Client: How does a nanobody grip a site where greasy, polar and charged side chains sit side by side? The target is a response regulatory domain-containing protein from Bacteroidota.

Target sequence: MNARKKILVVDDNSIHLFLIQSILLDKNYDVTVADHPQKAVELVKQNEYHLIILDIMMPDMDGFQFLDFKNTLELNKNTPVIIVSAKTDSWSIKSAFDKGASDYITKPIENEIVVRKVRDILRKH

Starting nanobody: QVQLVESGGGLVQAGGSLRLSCAASGFTLSDVYTYWYRQAPGKEREWVAAISPKEGLTEYADSVKGRFTISRDNAKNTVYLQMNSLKPEDTAVYYCYVSDLRDYWGQGTQVTVSA

Computed backbone of the complex, before any changes:
């Protein structure tokens, strides 16, 4: 039996966090959520994920600082990251990729876009 | 010690209803996401419903939407799954699940829906 892909969703906005996880749960992914940066740090130290979905605009920790921390860990250094952000301009998107994002989802969160981008990234990795 | 105990399962005819309970000790259910999963014989475990901490937002798998309702009683530290219009394909062991820093699973309760 093949294990389900494990996805970590990090977002301090409870509505976005619940929406993304429910979309992915209904597609039979194994989903873990973190509603603040300290929980996300503890989770990536203890668990290996196939994908991290990360809201960059968290008040207590810059999401890029979290991404840098994750990249120091043997467990998750190669884990792809999808950035979630309200910014839609090409410069913000390019900046996220330059800083190590594997893909980008713009808000508002749309079911079909989440499903497609997650599927596509998990097929490559 | 964290413990999740499911109850309320049984045998019911198609079209009937059951209410499952998940009583928790060792942590407060209003502080965590609580999920119902189910597993039919020979199949992978599948997600059924979820309720968010504090606000009590709810979401459902498409296969149960409109028939099942998840709710939480904070005073009793208990989460419920009201299952209406039951179908034979709802037959499964139903599990209560909480994810915080660790994963906690109940031992499950059997629901059997006869034609």
């Amino acid at each position: 039996m093949n294990a389900r892909k494990k996805i970590l969703v990090v977002d301090d906005n409870s509505i976005h966090l619940f929406l993304i996880q429910s979309i992915l749960l209904d597609k039979n992914y194994d989903v873990t959520v973190a509603d603040h940066p300290q929980k996300a740090v503890e989770l990536v130290k203890q668990n290996e994920y196939h994908l991290i979905i990360l809201d960059i605009m968290m008040p207590d920790m810059d999401g890029f600082q979290f991404l840098d921390f994750k990249n120091t860990l043997e467990l998750n250094k190669n884990t792809p990251v999808i950035i979630v952000s309200a910014k839609t301009d090409s410069w913000s998107i390019k900046s996220a990729f330059d800083k190590g994002a594997s893909d980008y989802i713009t808000k508002p969160i749309e079911n079909e876009i989440v499903v497609r981008k997650v599927r596509d990234i998990l097929r490559k990795h | 010690q964290v413990q999740l105990v499911e109850s309320g399962g049984g045998l019911v005819q198609a079209g009937g209803s059951l209410r499952l309970s998940c009583a928790a000790s060792g942590f407060t259910l209003s502080d965590v996401y609580t999920y119902w999963y189910r597993q039919a014989p020979g199949k992978e475990r599948e997600w059924v419903a979820a309720i968010s901490p504090k606000e009590g937002l709810t979401e459902y798998a498409d296969s149960v939407k409109g028939r099942f309702t998840i709710s939480r009683d904070n005073a009793k530290n208990t989460v419920y799954l009201q299952m209406n219009s039951l179908k034979p394909e709802d037959t499964a062991v139903y599990y209560c699940y909480v994810s915080d820093l660790r994963d906690y699973w109940g031992q499950g309760t059997q629901v059997t829906v006869s034609a």

Consultant: It has to cover the hydrophobic groups while leaving polar ones with partners or water. All structures and outcomes here are computed, so experiments might show something different. Numbering is sequential along each chain, with no antibody scheme.

One target helix presents hydrophobic L17, F18 and L25 among polar S14, Q21 and S22. The binder meets it with Y33 and Y35 in CDR1, much of CDR2, and framework W47. Its CDR3 reaches K39 and L43 on another target helix.

Client: Take the first candidate, S99Q with L101Y in CDR3. Which way does binding move?

Consultant: Upward: predicted binding improves, making this the running best. Binder S99 only grazes the target, whereas the longer Q99 lies against T32 and hydrogen-bonds to the target backbone at V31 and V33. Y101 trades leucine's contact with target L43 for K39 and E42. Binder E44 also gains target M1, while D100 loses its salt bridge to K39. Extra reach may help, but the mutations share the credit.

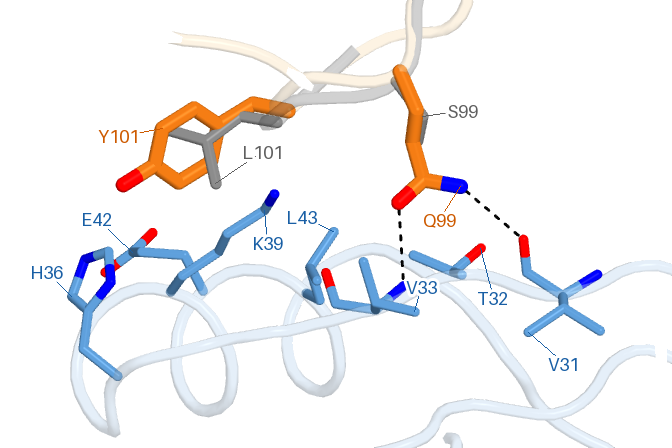
S99Q and L101Y near target V31, T32, V33, K39 and E42, with old side chains gray, new ones orange and target residues blue. The close-ups each come from a single predicted structure, whose polar contacts are dashed; the description keeps to bonds found in a majority of the models.

Client: Is T58E with E59S, in CDR2, a gain, a loss or neutral?

Consultant: A predicted gain, and both are carried forward. Position 58 just brushes target F18 either way. S59 keeps glutamate's contact with F18 and turns a simple touch on target S22 into a hydrogen bond. A small hydroxyl plausibly suits that spot, though neither mutation is tested alone.

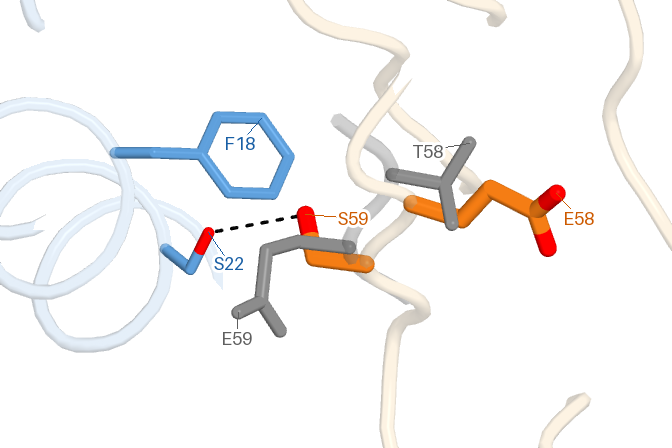
T58E and E59S beside target F18 and S22.

Client: Do A50M and I51S, also in CDR2, make a better or a worse binder?

Consultant: Neither; it is predicted to stay comparable, so the running best stands. M50 extends alanine's contact with target F18 to Q21, S22 and L25, while S51 gives up isoleucine's faint touch on F18. The effects may cancel, or the extra contact may be worth little.

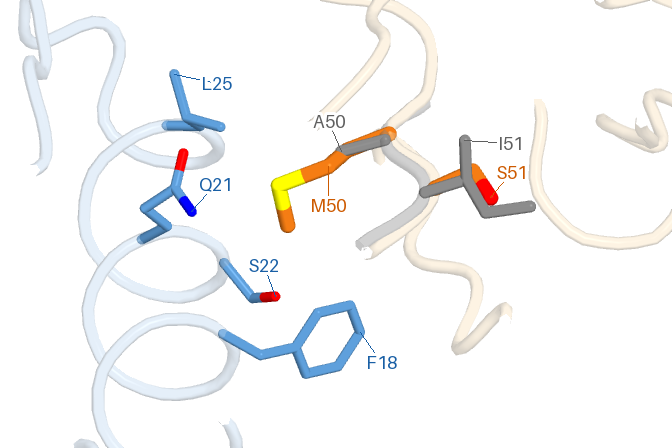
A50M and I51S with target F18, Q21, S22 and L25.

Client: Does L57Y in CDR2, with Q99W, strengthen the hold on the target?

Consultant: No, predicted binding is much weaker. In the running best, L57 rests against target I15 and F18, and Q99 bonds to the backbone of V33. The candidate has no reliable placement, so its contacts are unknown. Either larger ring could crowd the interface.

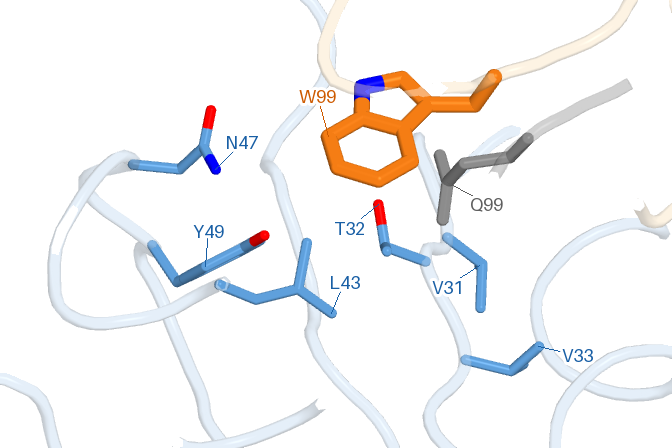
Q99W near target V31, T32, V33 and L43.

Client: D100Q with Y101R in CDR3: keep or toss?

Consultant: Toss; modelled binding worsens. Binder D100 only skims target K39 and L43, but Y101 leans on K39 and E42. Neither replacement holds a lasting contact. Arginine might seem a partner for E42, yet the pair makes the loop more positive near K39, which may be unfavorable.

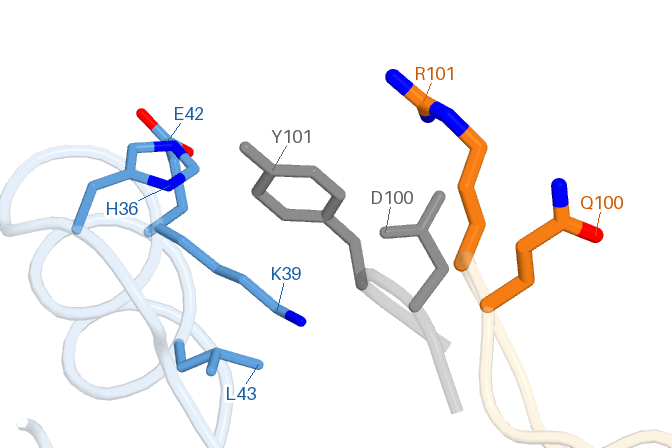
D100Q and Y101R near target H36, K39, E42 and L43.

Client: What direction does binding take with E55D and S59R in CDR2?

Consultant: Sharply downward, in the prediction. D55 preserves glutamate's hydrogen bond to target S14. R59 touches F18, L19 and S22 but loses serine's bond to S22, and binder Y33 loses contact with target Q21. A long, charged side chain may fit this largely hydrophobic patch poorly, though the shorter acid could also contribute.

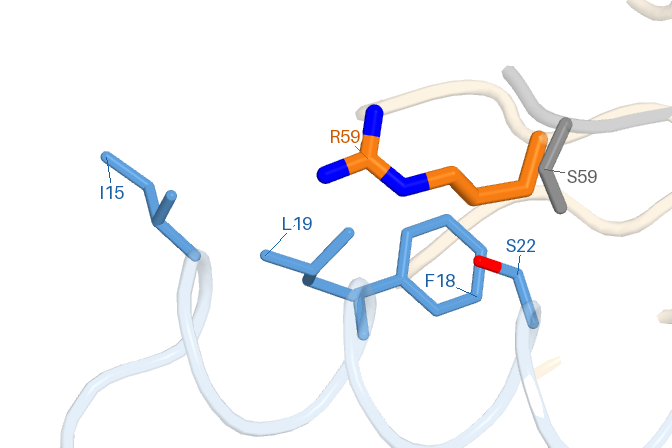
S59R beside target F18, L19 and S22.

Client: How would you label Y33L in CDR1 together with L57V?

Consultant: A large predicted loss. Binder Y33 spans target L17, F18, Q21 and V33, and L57 covers I15 and F18. The smaller replacements yield no trustworthy pose. They may leave too little surface around F18, so being hydrophobic is perhaps not enough.

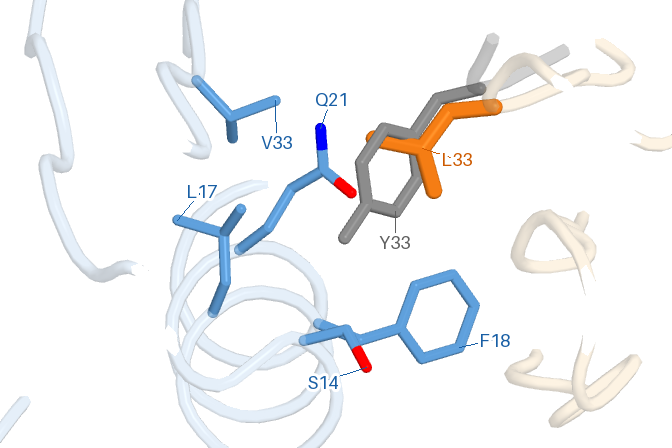
Y33L near target L17, F18, Q21 and V33.

Client: Is the binder better or worse with Y33F and Y35K, both in CDR1?

Consultant: Much worse, as computed. F33 retains target L17, F18 and V33 but drops Q21. K35 reproduces tyrosine's hydrogen bond to Q21 and its contact with L25, and adds a bond to the V31 backbone. Binder D100 even regains its salt bridge. These contacts don't explain the decline; partly burying lysine's charge is one possible cost.

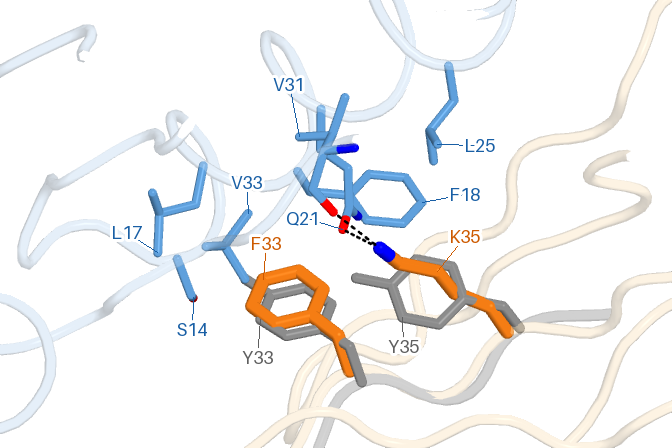
Y33F and Y35K with target L17, F18, Q21, L25, V31 and V33.

Client: Does Y33F paired with Y35W tighten the grip?

Consultant: No, the expected grip is far weaker, and the complex is too uncertain to read new contacts from. Binder Y35 offers a ring to target L25 and a hydrogen bond to Q21. Tryptophan may not fit that geometry, although Y33F is shared with the previous candidate and cannot be cleared on this evidence.

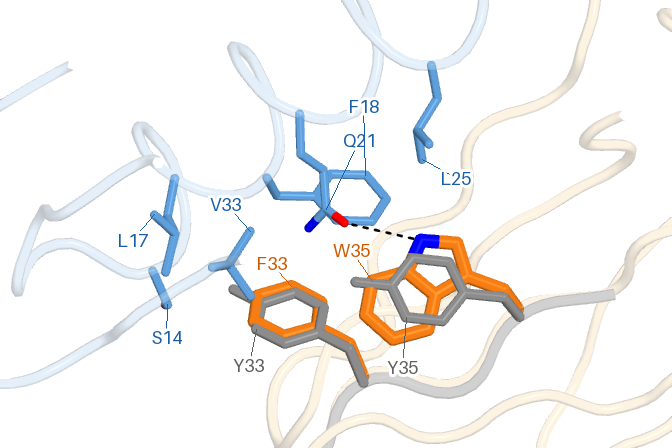
Y33F and Y35W near target F18, Q21, L25 and V33.

Client: Keep or toss E55Y with L57F in CDR2?

Consultant: Toss; predicted binding falls steeply. F57 meets target I15 and F18 just as leucine does, but Y55 loses the hydrogen bond to S14 and finds no stable substitute. That bond may matter, or the ring at 57 may fit less well.

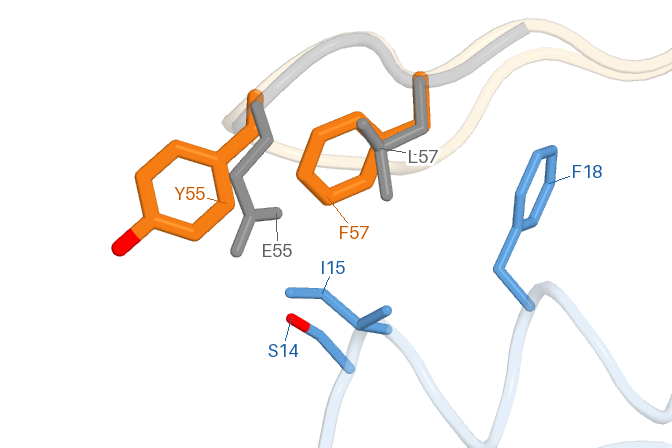
E55Y and L57F beside target S14, I15 and F18.

Client: Which way does binding go with Y33F plus I51F in CDR2?

Consultant: Upward in the model, giving a new running best. F33 holds target L17, F18 and V33, and exchanges Q21 for S14. F51, like isoleucine, hardly reaches F18, while binder E55 gains contact with target I15. Credit cannot be divided, but the hydroxyl at 33 looks dispensable here. That casts suspicion on the Y35 mutations in the earlier pairs.

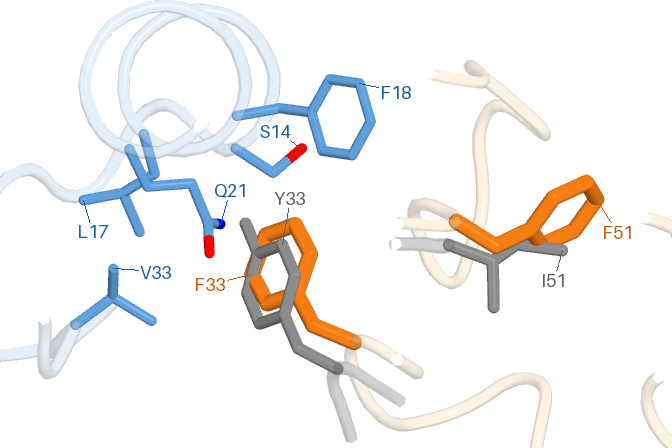
Y33F and I51F with target S14, L17, F18, Q21 and V33.

Client: Gain, loss or neutral for L29F and T34S in CDR1, with D103P in CDR3?

Consultant: A computed gain, and all three join the running best. None of these positions keeps hold of the target before or after, so contacts offer no explanation. The mutations might adjust the shape or stiffness of the loops.

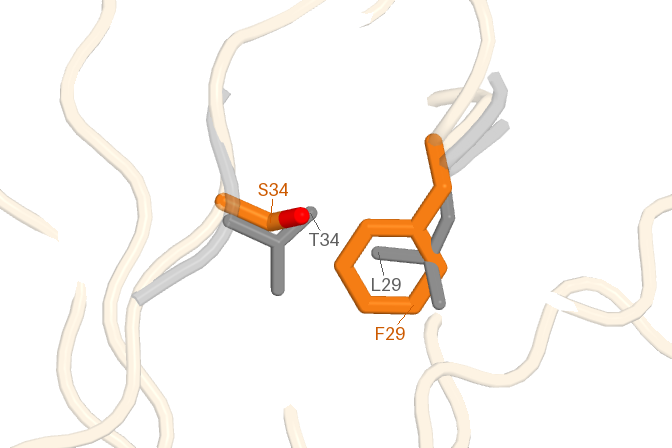
L29F and T34S, with no target residue close enough to be drawn.

Client: Do F33W, Y35S and Q99H yield a better or a worse binder?

Consultant: A far worse one by prediction, with no dependable binding arrangement. The candidate enlarges the ring against target F18, removes the one against Q21 and L25, and replaces the amide that bonds to the V33 backbone. Any of these could be responsible.

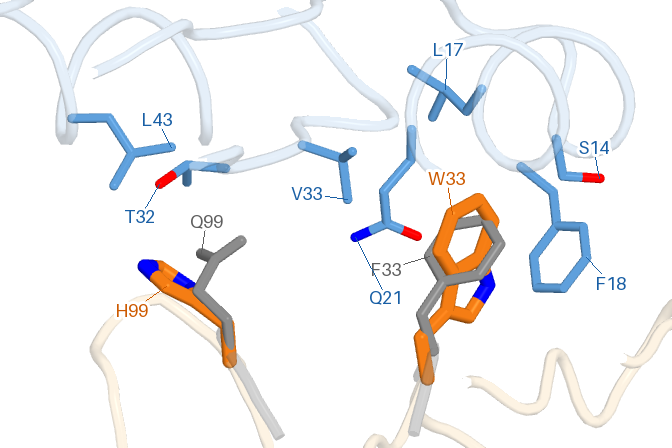
F33W and Q99H near target L17, F18, T32 and V33.

Client: Does S52G in CDR2, with Y101N, strengthen binding?

Consultant: No, modelled binding weakens greatly. Serine sits against target F18, which glycine scarcely reaches. Y101, by now also hydrogen-bonded to target H36, lies along K39 and E42, whereas N101 makes no lasting contact. Binder E55 loses S14 and I15, and D100 loses the salt bridge it has in the running best. Both loops seem to loosen.

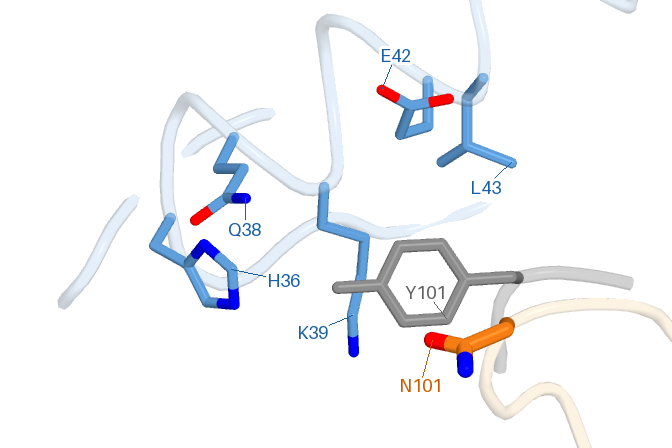
Y101N near target H36, K39 and E42.

Client: L57F, E58D and S59N in CDR2: keep or toss?

Consultant: Toss; expected binding is much poorer. F57 still meets target I15 and F18, D58 remains marginal, and N59 keeps both the F18 contact and the hydrogen bond to S22. Such similar contacts leave the drop unexplained. Still, every candidate with a ring at 57 fares badly, hinting that shape matters there.

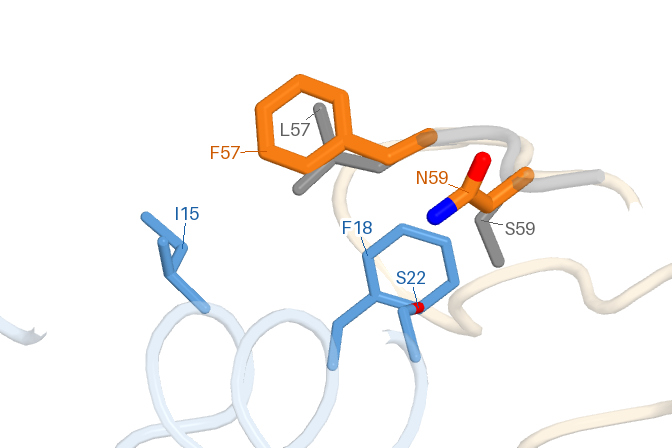
L57F and S59N beside target I15, F18 and S22.

Client: Where does binding head with Q99S and Y101L, the starting residues?

Consultant: Downward, according to the prediction. S99 loses target T32 and the backbone bond to V33. L101 keeps K39 but gives up E42 and the hydrogen bond to H36. This agrees with the first candidate, again without separating the two positions.

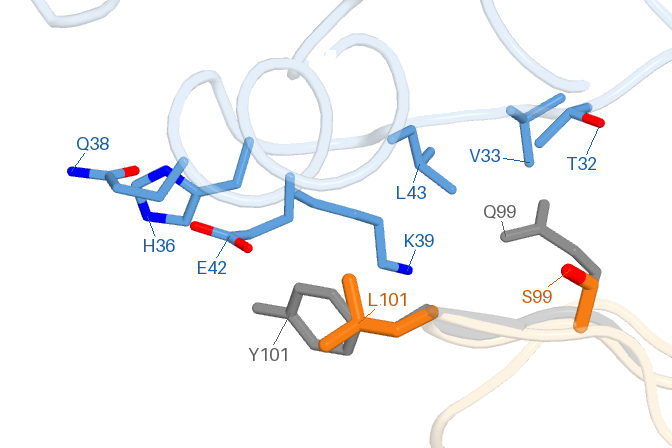
Q99S and Y101L with target T32, V33, H36, K39 and E42.

Client: What label does Y35D with S52K get?

Consultant: A heavy predicted loss, and the model cannot place the binder with confidence. Binder Y35 lies against target Q21 and L25, and S52 against F18. Charges next to those hydrophobic groups would probably be costly to strip of water.

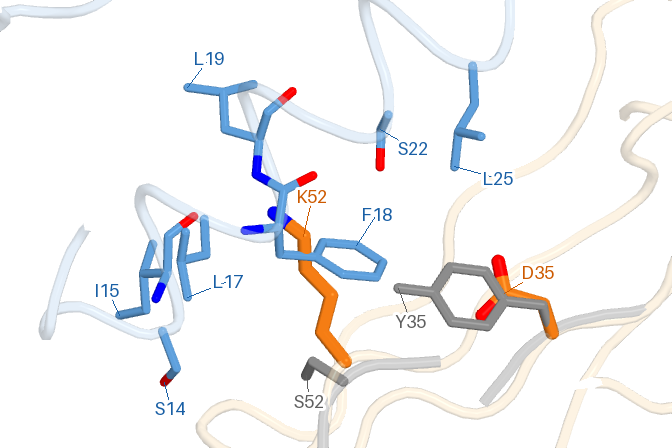
Y35D and S52K, overlaid on the earlier design's pose, near target F18, S22 and L25.

Client: Is the binder better or worse for F33K, F51L and D100I?

Consultant: Predicted to be much worse, with no credible pose. The candidate puts a charge where F33 covers target L17, F18 and V33, and removes the acid that pairs with K39. F51 has little direct contact to lose. The first two changes are the likelier causes, but neither is isolated.

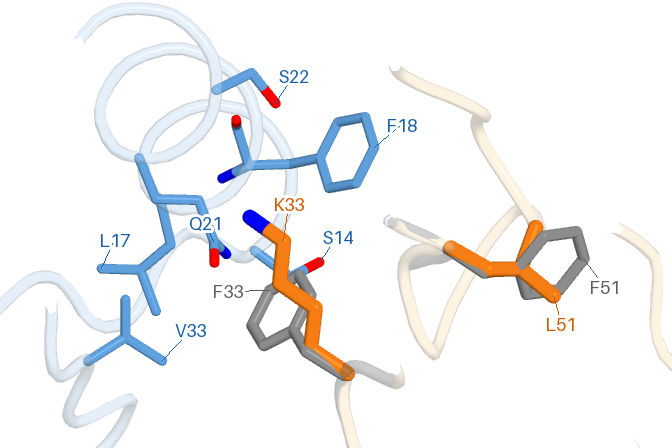
F33K and F51L, overlaid on the earlier design's pose, near target L17, F18 and V33.

Client: Which design is best overall?

Consultant: The one carrying L29F, Y33F, T34S, I51F, T58E, E59S, S99Q, L101Y and D103P. It is predicted to bind far better than the start, with a confidently modelled interface.

Final sequence: QVQLVESGGGLVQAGGSLRLSCAASGFTFSDVFSYWYRQAPGKEREWVAAFSPKEGLESYADSVKGRFTISRDNAKNTVYLQMNSLKPEDTAVYYCYVQDYRPYWGQGTQVTVSA

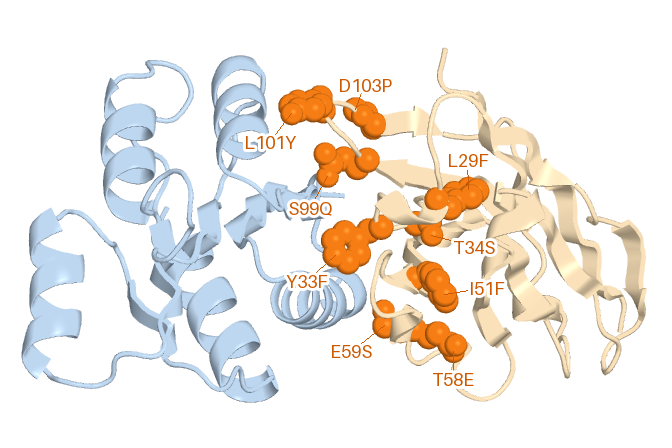
The whole final complex, target pale blue and binder pale orange, with side chains that differ from the start as orange spheres.

Client: What does this target want from a binder?

Consultant: The predictions favor close, uncharged cover around target F18: phenylalanine or tyrosine at binder 33, leucine at 57, and serines at 52 and 59, the latter bonding to target S22. Position 50 appears to tolerate alanine or methionine. They favor tyrosine at 35, serving both Q21 and L25, and glutamate at 55, bonding to S14.

In CDR3 they favor glutamine at 99 for the target's strand backbone, aspartate at 100 near K39, and tyrosine at 101 for H36, K39 and E42. Framework W47 against target L25 and D26, and the salt bridge from binder E44 to target R4, persist but are never varied.

They disfavor new charges at 33, 35, 52 and 59, rings at 57, tryptophan at 33, 35 or 99, and giving up the ring at 33, 35 or 101. Since the mutations all come in groups, each preference is an inference, and added contacts alone do not promise better predicted binding.